# Nanobody substitutions against a plasmid stabilization protein

The target was a plasmid stabilization protein from unclassified Acidobacteriota.

Target sequence (possibly a single domain): MNVSEPASLELTEAVRWYEERRPGWGSRLFDSVTDALTLIEAYSEIGSVRQGPFSARQFRVRGFPYVIVYRVRSDDIYVVAVAHTSRRPGYWSHRD

Starting nanobody (numbered sequentially, not by an antibody scheme): QVQLVESGGGLVQAGGSLRLSCAASGFIDSLDSMGWYRQAPGKEREFVAAINLLVDRTYYADSVKGRFTISRDNAKNTVYLQMNSLKPEDTAVYYCAVIRYSRPDDASSVKYWGQGTQVTVSS

Backbone model:
Amino acid sequence: MNVSEPASLELTEAVRWYEERRPGWGSRLFDSVTDALTLIEAYSEIGSVRQGPFSARQFRVRGFPYVIVYRVRSDDIYVVAVAHTSRRPGYWSHRD
Amino acid sequence: QVQLVESGGGLVQAGGSLRLSCAASGFIDSLDSMGWYRQAPGKEREFVAAINLLVDRTYYADSVKGRFTISRDNAKNTVYLQMNSLKPEDTAVYYCAVIRYSRPDDASSVKYWGQGTQVTVSS
Repeated sequence: MNVSEPASLELTEAVRWYEERRPGWGSRLFDSVTDALTLIEAYSEIGSVRQGPFSARQFRVRGFPYVIVYRVRSDDIYVVAVAHTSRRPGYWSHRD
Repeated sequence: QVQLVESGGGLVQAGGSLRLSCAASGFIDSLDSMGWYRQAPGKEREFVAAINLLVDRTYYADSVKGRFTISRDNAKNTVYLQMNSLKPEDTAVYYCAVIRYSRPDDASSVKYWGQGTQVTVSS
């Protein structure tokens, strides 16, 4: 599994945002993201297929308004975004 | 690419202390940890300690809990291993590592290894 630099930065920003507002909540978000990634690694088709040009899949981060946007490649899983659910669908589509 | 440069190894008497440093160059994924593995002659590499740089979560092997402390420099991708109450069985080559999020105590989770630094504890 490979996590893109933009997705890594999105996670960093989200964790810091939650931690600043409520101590310990950044760590809870981090744990929920890592749990989601563990499931995706074990079950690569668990995420919903997104309609559009990239065959991306989405998997909800439990307990937080975030989704993991990822693609299943021939040799690995590529995490494209850690996307807040309020953002425009497909804003990450230029990421490759 | 990430390059890892260890320093601080050496010879110390049993009961003494030593501090290892590891500096990373390049991008480290916010999900990953930095930490240390060690390898004694004739043995497999074993996990020692790790810290996640985003959430500051620390992990220790049972054999070093209470004696070793991992920490980091907030301004740089640098981690430190403070080793106190050293024993001859701590003698090993200590490897800095960047470790993917899943299992910090599993060597197959290591993405990047350092070159290693020798720690020798005399009785």

All structures and outcomes were computed predictions, and none was measured experimentally.

## Step 1

Changing binder S to A at position 30 (CDR1) and L to V at position 54 (CDR2) raised predicted affinity. A30 kept the backbone hydrogen bond to target S8 and traded serine's other hydrogen bonds for packing against target S8 and L11, suggesting that a small nonpolar group suited this site. V54 retained target T12 and V15 but lost F30. This design became the reference.

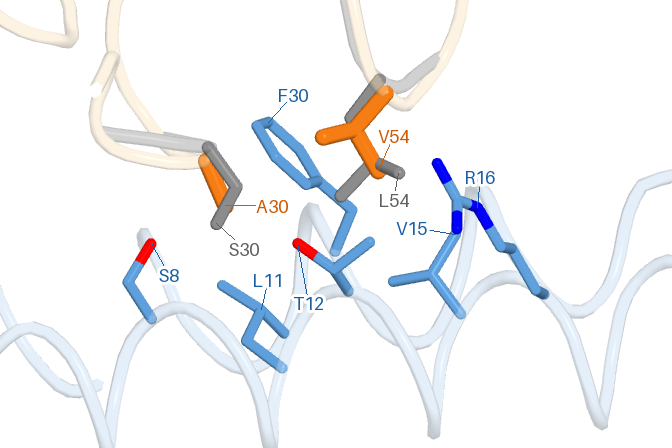
Binder S to A at position 30 and L to V at position 54 near target S8, L11 and V15, with old side chains gray, new ones orange and target residues blue. The close-ups each come from a single predicted structure, whose polar contacts are dashed; a bond that most other predictions lack is treated as absent in the text.

## Step 2

With V to A at position 54 and Y to L at position 101 (CDR3), predicted affinity fell. A54 exchanged target T12 and V15 for F30. L101, lacking tyrosine's ring and hydroxyl, lost the hydrogen bond to target E41 and only grazed T34. The reference stood.

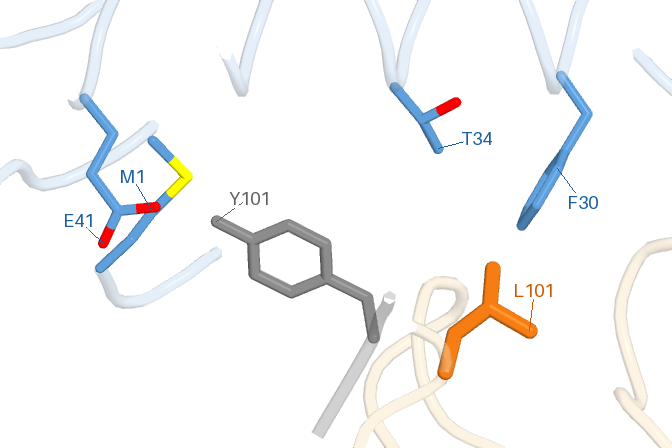
Binder Y to L at position 101, near target T34 and E41.

## Step 3

Substituting V to M at position 55 (CDR2) and R to Y at position 100 (CDR3) was expected to hurt. M55 added target G26 and S27 to its F30 contact, and the previously unengaged position 100 reached target M1 and hydrogen-bonded to E41. These gains did not explain the decline, and both substitutions were dropped.

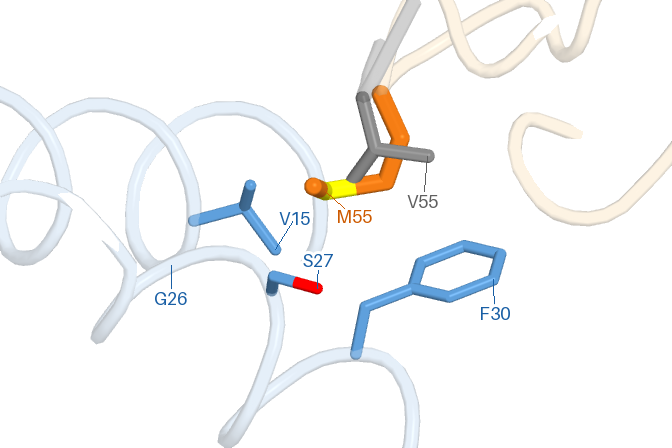
Binder V to M at position 55, beside target G26, S27 and F30.

## Step 4

Predicted affinity increased with D to N at position 29 (CDR1) and Y to W at position 101. Neutral N29 stayed against target V3 and added a hydrogen bond to its backbone. W101 gave up the bond to target E41 and lay against T34, L37 and T38, a helical surface plausibly suited to a broad ring. Both substitutions entered the reference.

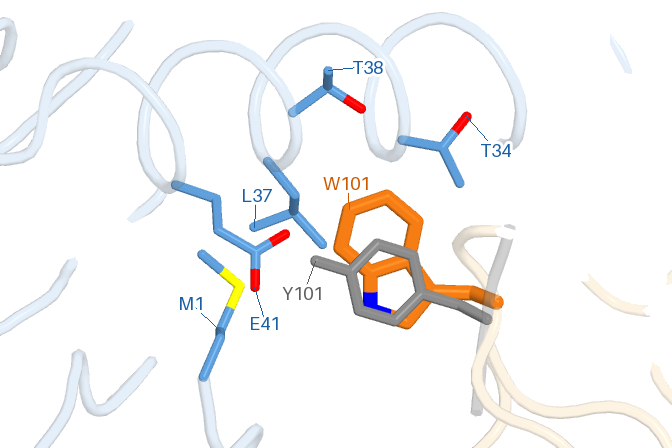
Binder Y to W at position 101, with target T34, L37, T38 and E41.

## Step 5

After F to I at position 27 (CDR1) and N to R at position 52 (CDR2), the nanobody was less likely to bind, by the model. F27 had covered target E5 and S8, whereas I27 scarcely reached E5. R52 preserved the contact with target F30, so the missing ring was a possible cause. Neither substitution was kept.

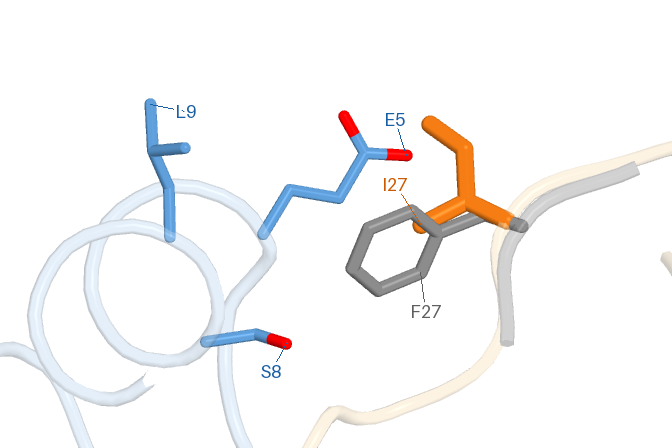
Binder F to I at position 27, near target E5 and S8.

## Step 6

Introducing L to P at position 31 (CDR1) and N to D at position 52 sharply decreased predicted affinity. L31 had contacted hydrophobic target residues V3, L11, F30 and L37, and N52 had touched F30. The variant could not be placed reliably and was discarded. Proline may have distorted the loop, or aspartate may have been unfavorable beside target F30.

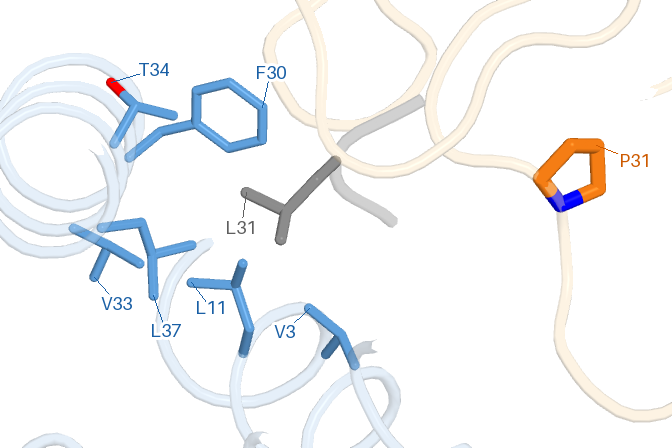
Binder L to P at position 31, overlaid on the earlier pose, with target L11, F30 and L37.

## Step 7

Predicted affinity fell steeply with F to M at position 27 and R to G at position 57 (CDR2). M27 held target E5 but not S8, and glycine removed the salt bridge to target D31. Either loss could have contributed, and the reference was retained.

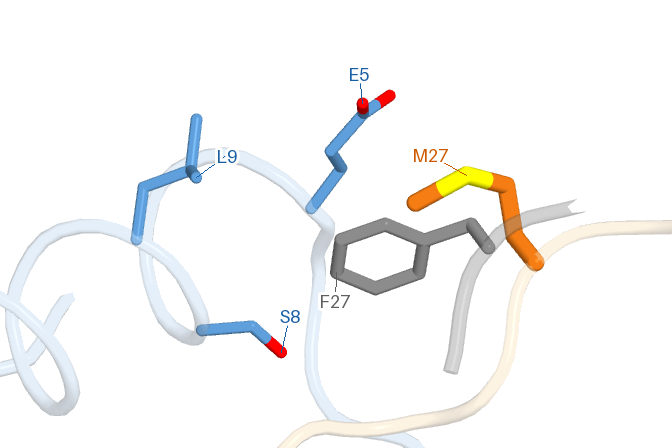
Binder F to M at position 27, beside target E5 and S8.

## Step 8

Together, N to Y at position 29 and V to T at position 54 were expected to help. Y29 lost the backbone hydrogen bond to target V3 but spread across V3, E5 and S8, perhaps compensating through wider packing. T54, similar in size to valine, kept target V15 and exchanged T12 for F30. This variant became the reference.

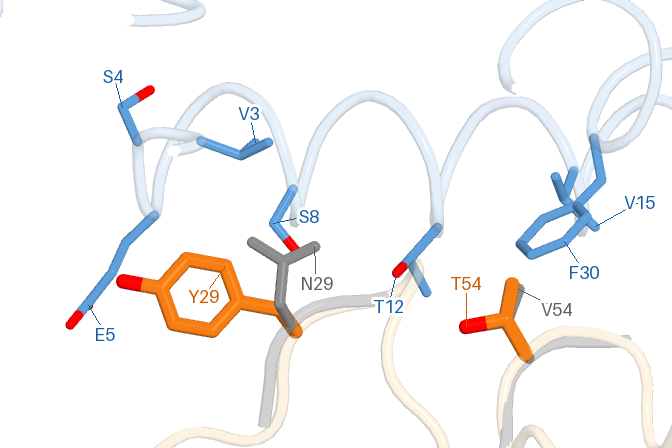
Binder N to Y at position 29 and V to T at position 54, with target V3, E5, S8, V15 and F30.

## Step 9

Changing A to G at position 30 and R to S at position 103 (CDR3) lowered predicted affinity. G30 kept the backbone hydrogen bond to target S8 but had no methyl group to meet L11. Position 103 made no stable target contact in either form, although an indirect effect remained possible. The reference stood.

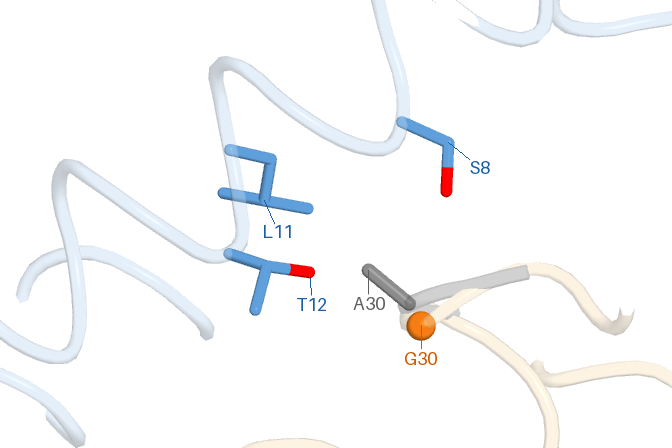
Binder A to G at position 30, near target S8 and L11.

## Step 10

The pair F to R at position 27 and W to L at position 101 was expected to hurt considerably. R27 formed a salt bridge with target E5 but lost the ring's contacts with S8 and L9. L101 touched target M1 instead of L37. The charge pair apparently could not offset removing two aromatic side chains, and neither substitution was kept.

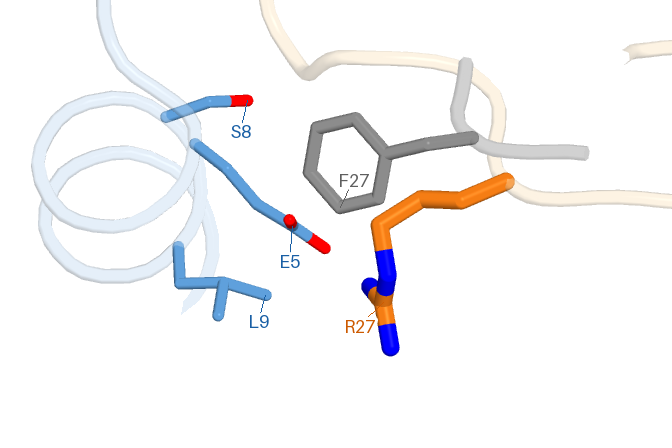
Binder F to R at position 27, with target E5, S8 and L9.

## Step 11

With F to H at position 27 and N to I at position 52, predicted affinity decreased markedly. The smaller, more polar H27 retained target E5 but not S8 or L9, while I52 still met target F30. Lost packing at position 27 may have contributed. The reference was unchanged.

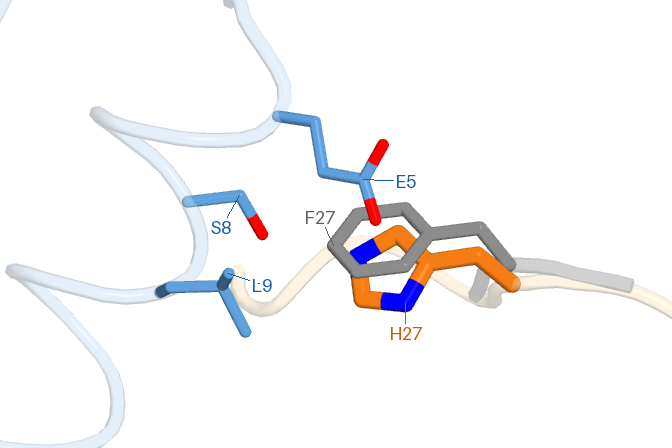
Binder F to H at position 27, beside target E5, S8 and L9.

## Step 12

Substituting A to M at position 30 and L to E at position 31 made binding far less likely, by the model. M30 lost the hydrogen bond to target S8 and the L11 contact, only brushing S8 and T12. E31 hydrogen-bonded to target S8 and kept F30 but left L11 and L37. Excess bulk or a charge on this hydrophobic patch may have been responsible, and both substitutions were dropped.

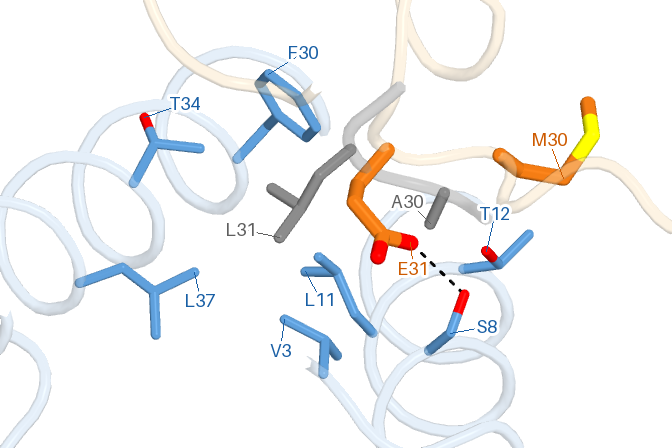
Binder A to M at position 30 and L to E at position 31, near target S8, L11, F30 and L37.

## Step 13

Predicted affinity fell sharply after Y to H at position 29 and V to E at position 55. H29 contacted target V3 and hydrogen-bonded to its backbone but lost E5 and S8. E55 gained a hydrogen bond to target S27 while remaining against F30, possibly a poor neighbor for a carboxylate. The reference was retained.

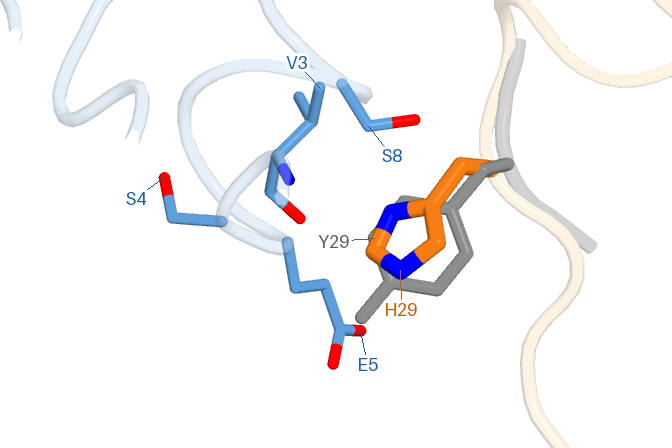
Binder Y to H at position 29, with target V3, E5 and S8.

## Step 14

Changing L to Y at position 31 and R to L at position 100 greatly decreased predicted affinity. Y31 kept target L11, F30 and L37 and added V3 and V33, while position 100 remained unengaged. Binder Y29 lost target E5, but the contacts did not account for so large a decline. Neither substitution was adopted.

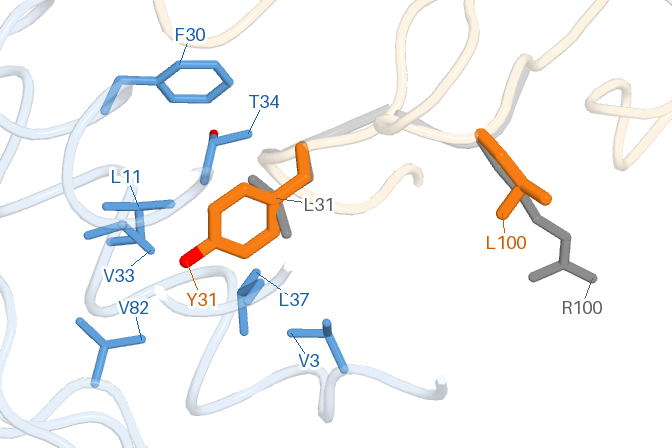
Binder L to Y at position 31 and R to L at position 100, with target L11, F30, V33 and L37.

## Step 15

Introducing Y to D at position 29 and T to A at position 54 was expected to hurt. D29 retained only target V3, losing E5 and S8, and A54 kept target F30 but lost V15. Both shorter side chains seemed to cover less surface, and the reference stood.

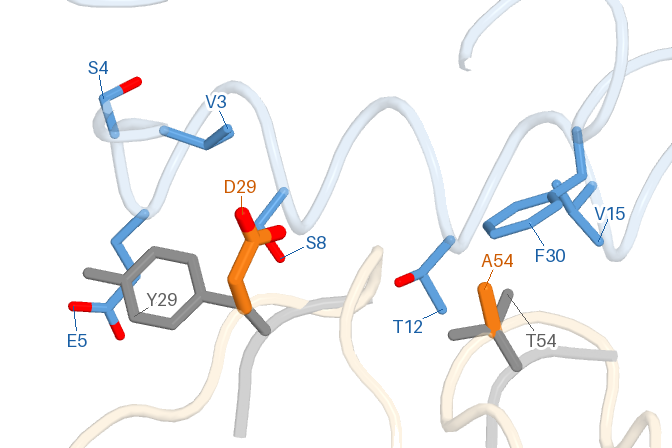
Binder Y to D at position 29 and T to A at position 54, near target V3, E5, V15 and F30.

## Step 16

With L to T at position 31 and T to F at position 54, predicted affinity fell substantially. T31 left the hydrophobic patch to hydrogen-bond with target S8, and F54 met target T12 and R16 instead of V15 and F30. Neighboring CDR1 contacts also moved along the target helix, suggesting a displaced binder. The variant was discarded.

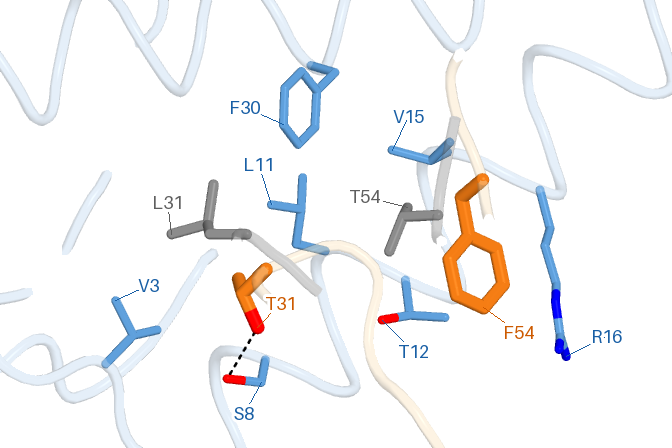
Binder L to T at position 31 and T to F at position 54, with target S8, T12, R16 and F30.

## Step 17

After F to V at position 27 and Y to E at position 29, the design was much less likely to bind, by the model. The two rings had together covered target V3, E5, S8 and L9. V27 only skimmed E5, and E29 hardly reached V3 and S8, perhaps partly through repulsion by target E5. The reference was unchanged.

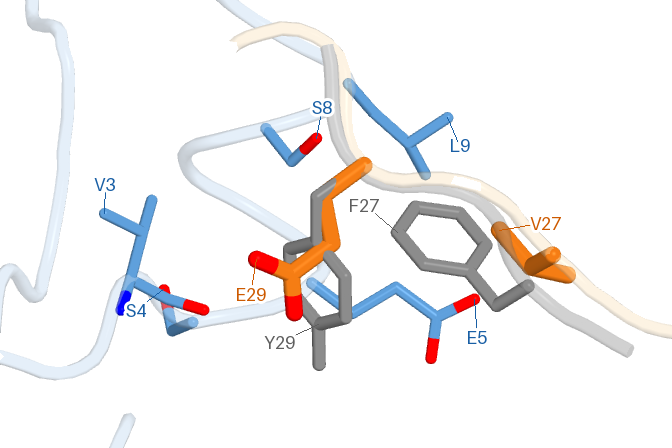
Binder F to V at position 27 and Y to E at position 29, near target V3, E5 and S8.

## Step 18

Predicted affinity decreased with F to I at position 27 and Y to T at position 29. I27 held only target E5, and T29 made marginal contact with target V3 and S8. These branched side chains apparently lacked the reach of the rings, and neither was kept.

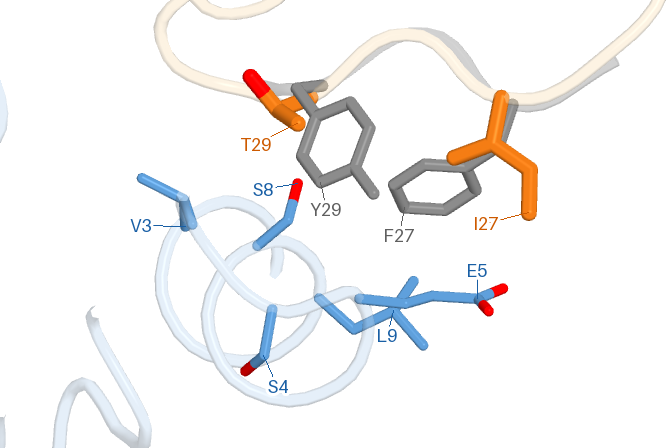
Binder F to I at position 27 and Y to T at position 29, beside target V3, E5 and S8.

## Final design and target preferences

The best design came from step 8: QVQLVESGGGLVQAGGSLRLSCAASGFIYALDSMGWYRQAPGKEREFVAAINLTVDRTYYADSVKGRFTISRDNAKNTVYLQMNSLKPEDTAVYYCAVIRWSRPDDASSVKYWGQGTQVTVSS

It differed from the start by D to Y at position 29, S to A at position 30, L to T at position 54 and Y to W at position 101. Its predicted affinity was far higher, and its interface was modelled with confidence.

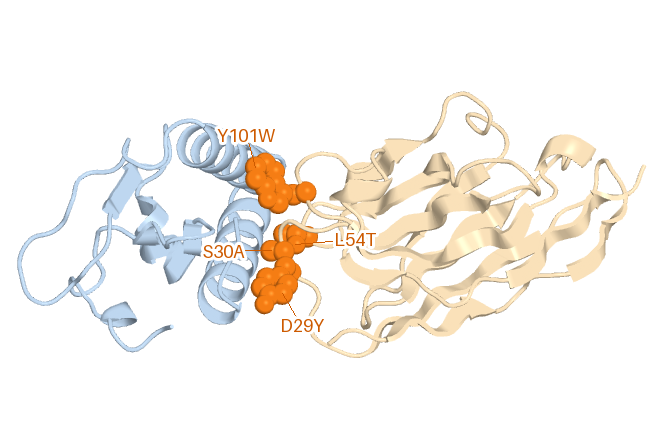
The final complex, with the target pale blue, the binder pale orange and side chains differing from the start as orange spheres.

Because substitutions came in pairs, the preferences at individual positions were inferred. In CDR1, the predictions favored aromatic F27 and Y29 across target V3, E5, S8 and L9, a small A30 against target S8 and L11, and aliphatic L31 on target L11, F30 and L37. In CDR2, they favored compact, uncharged N52, T54 and V55 around target F30, with R57 paired to target D31. In CDR3, they favored a large aromatic W101 against target L37.

The predictions disfavored every variant that replaced binder F27 or L31, as well as those that put a charge beside target F30, removed binder R57, or shortened position 54 to alanine or position 101 to leucine. Added hydrogen bonds, salt bridges or bulk did not reliably raise predicted affinity, and well-fitted nonpolar packing appeared to matter more.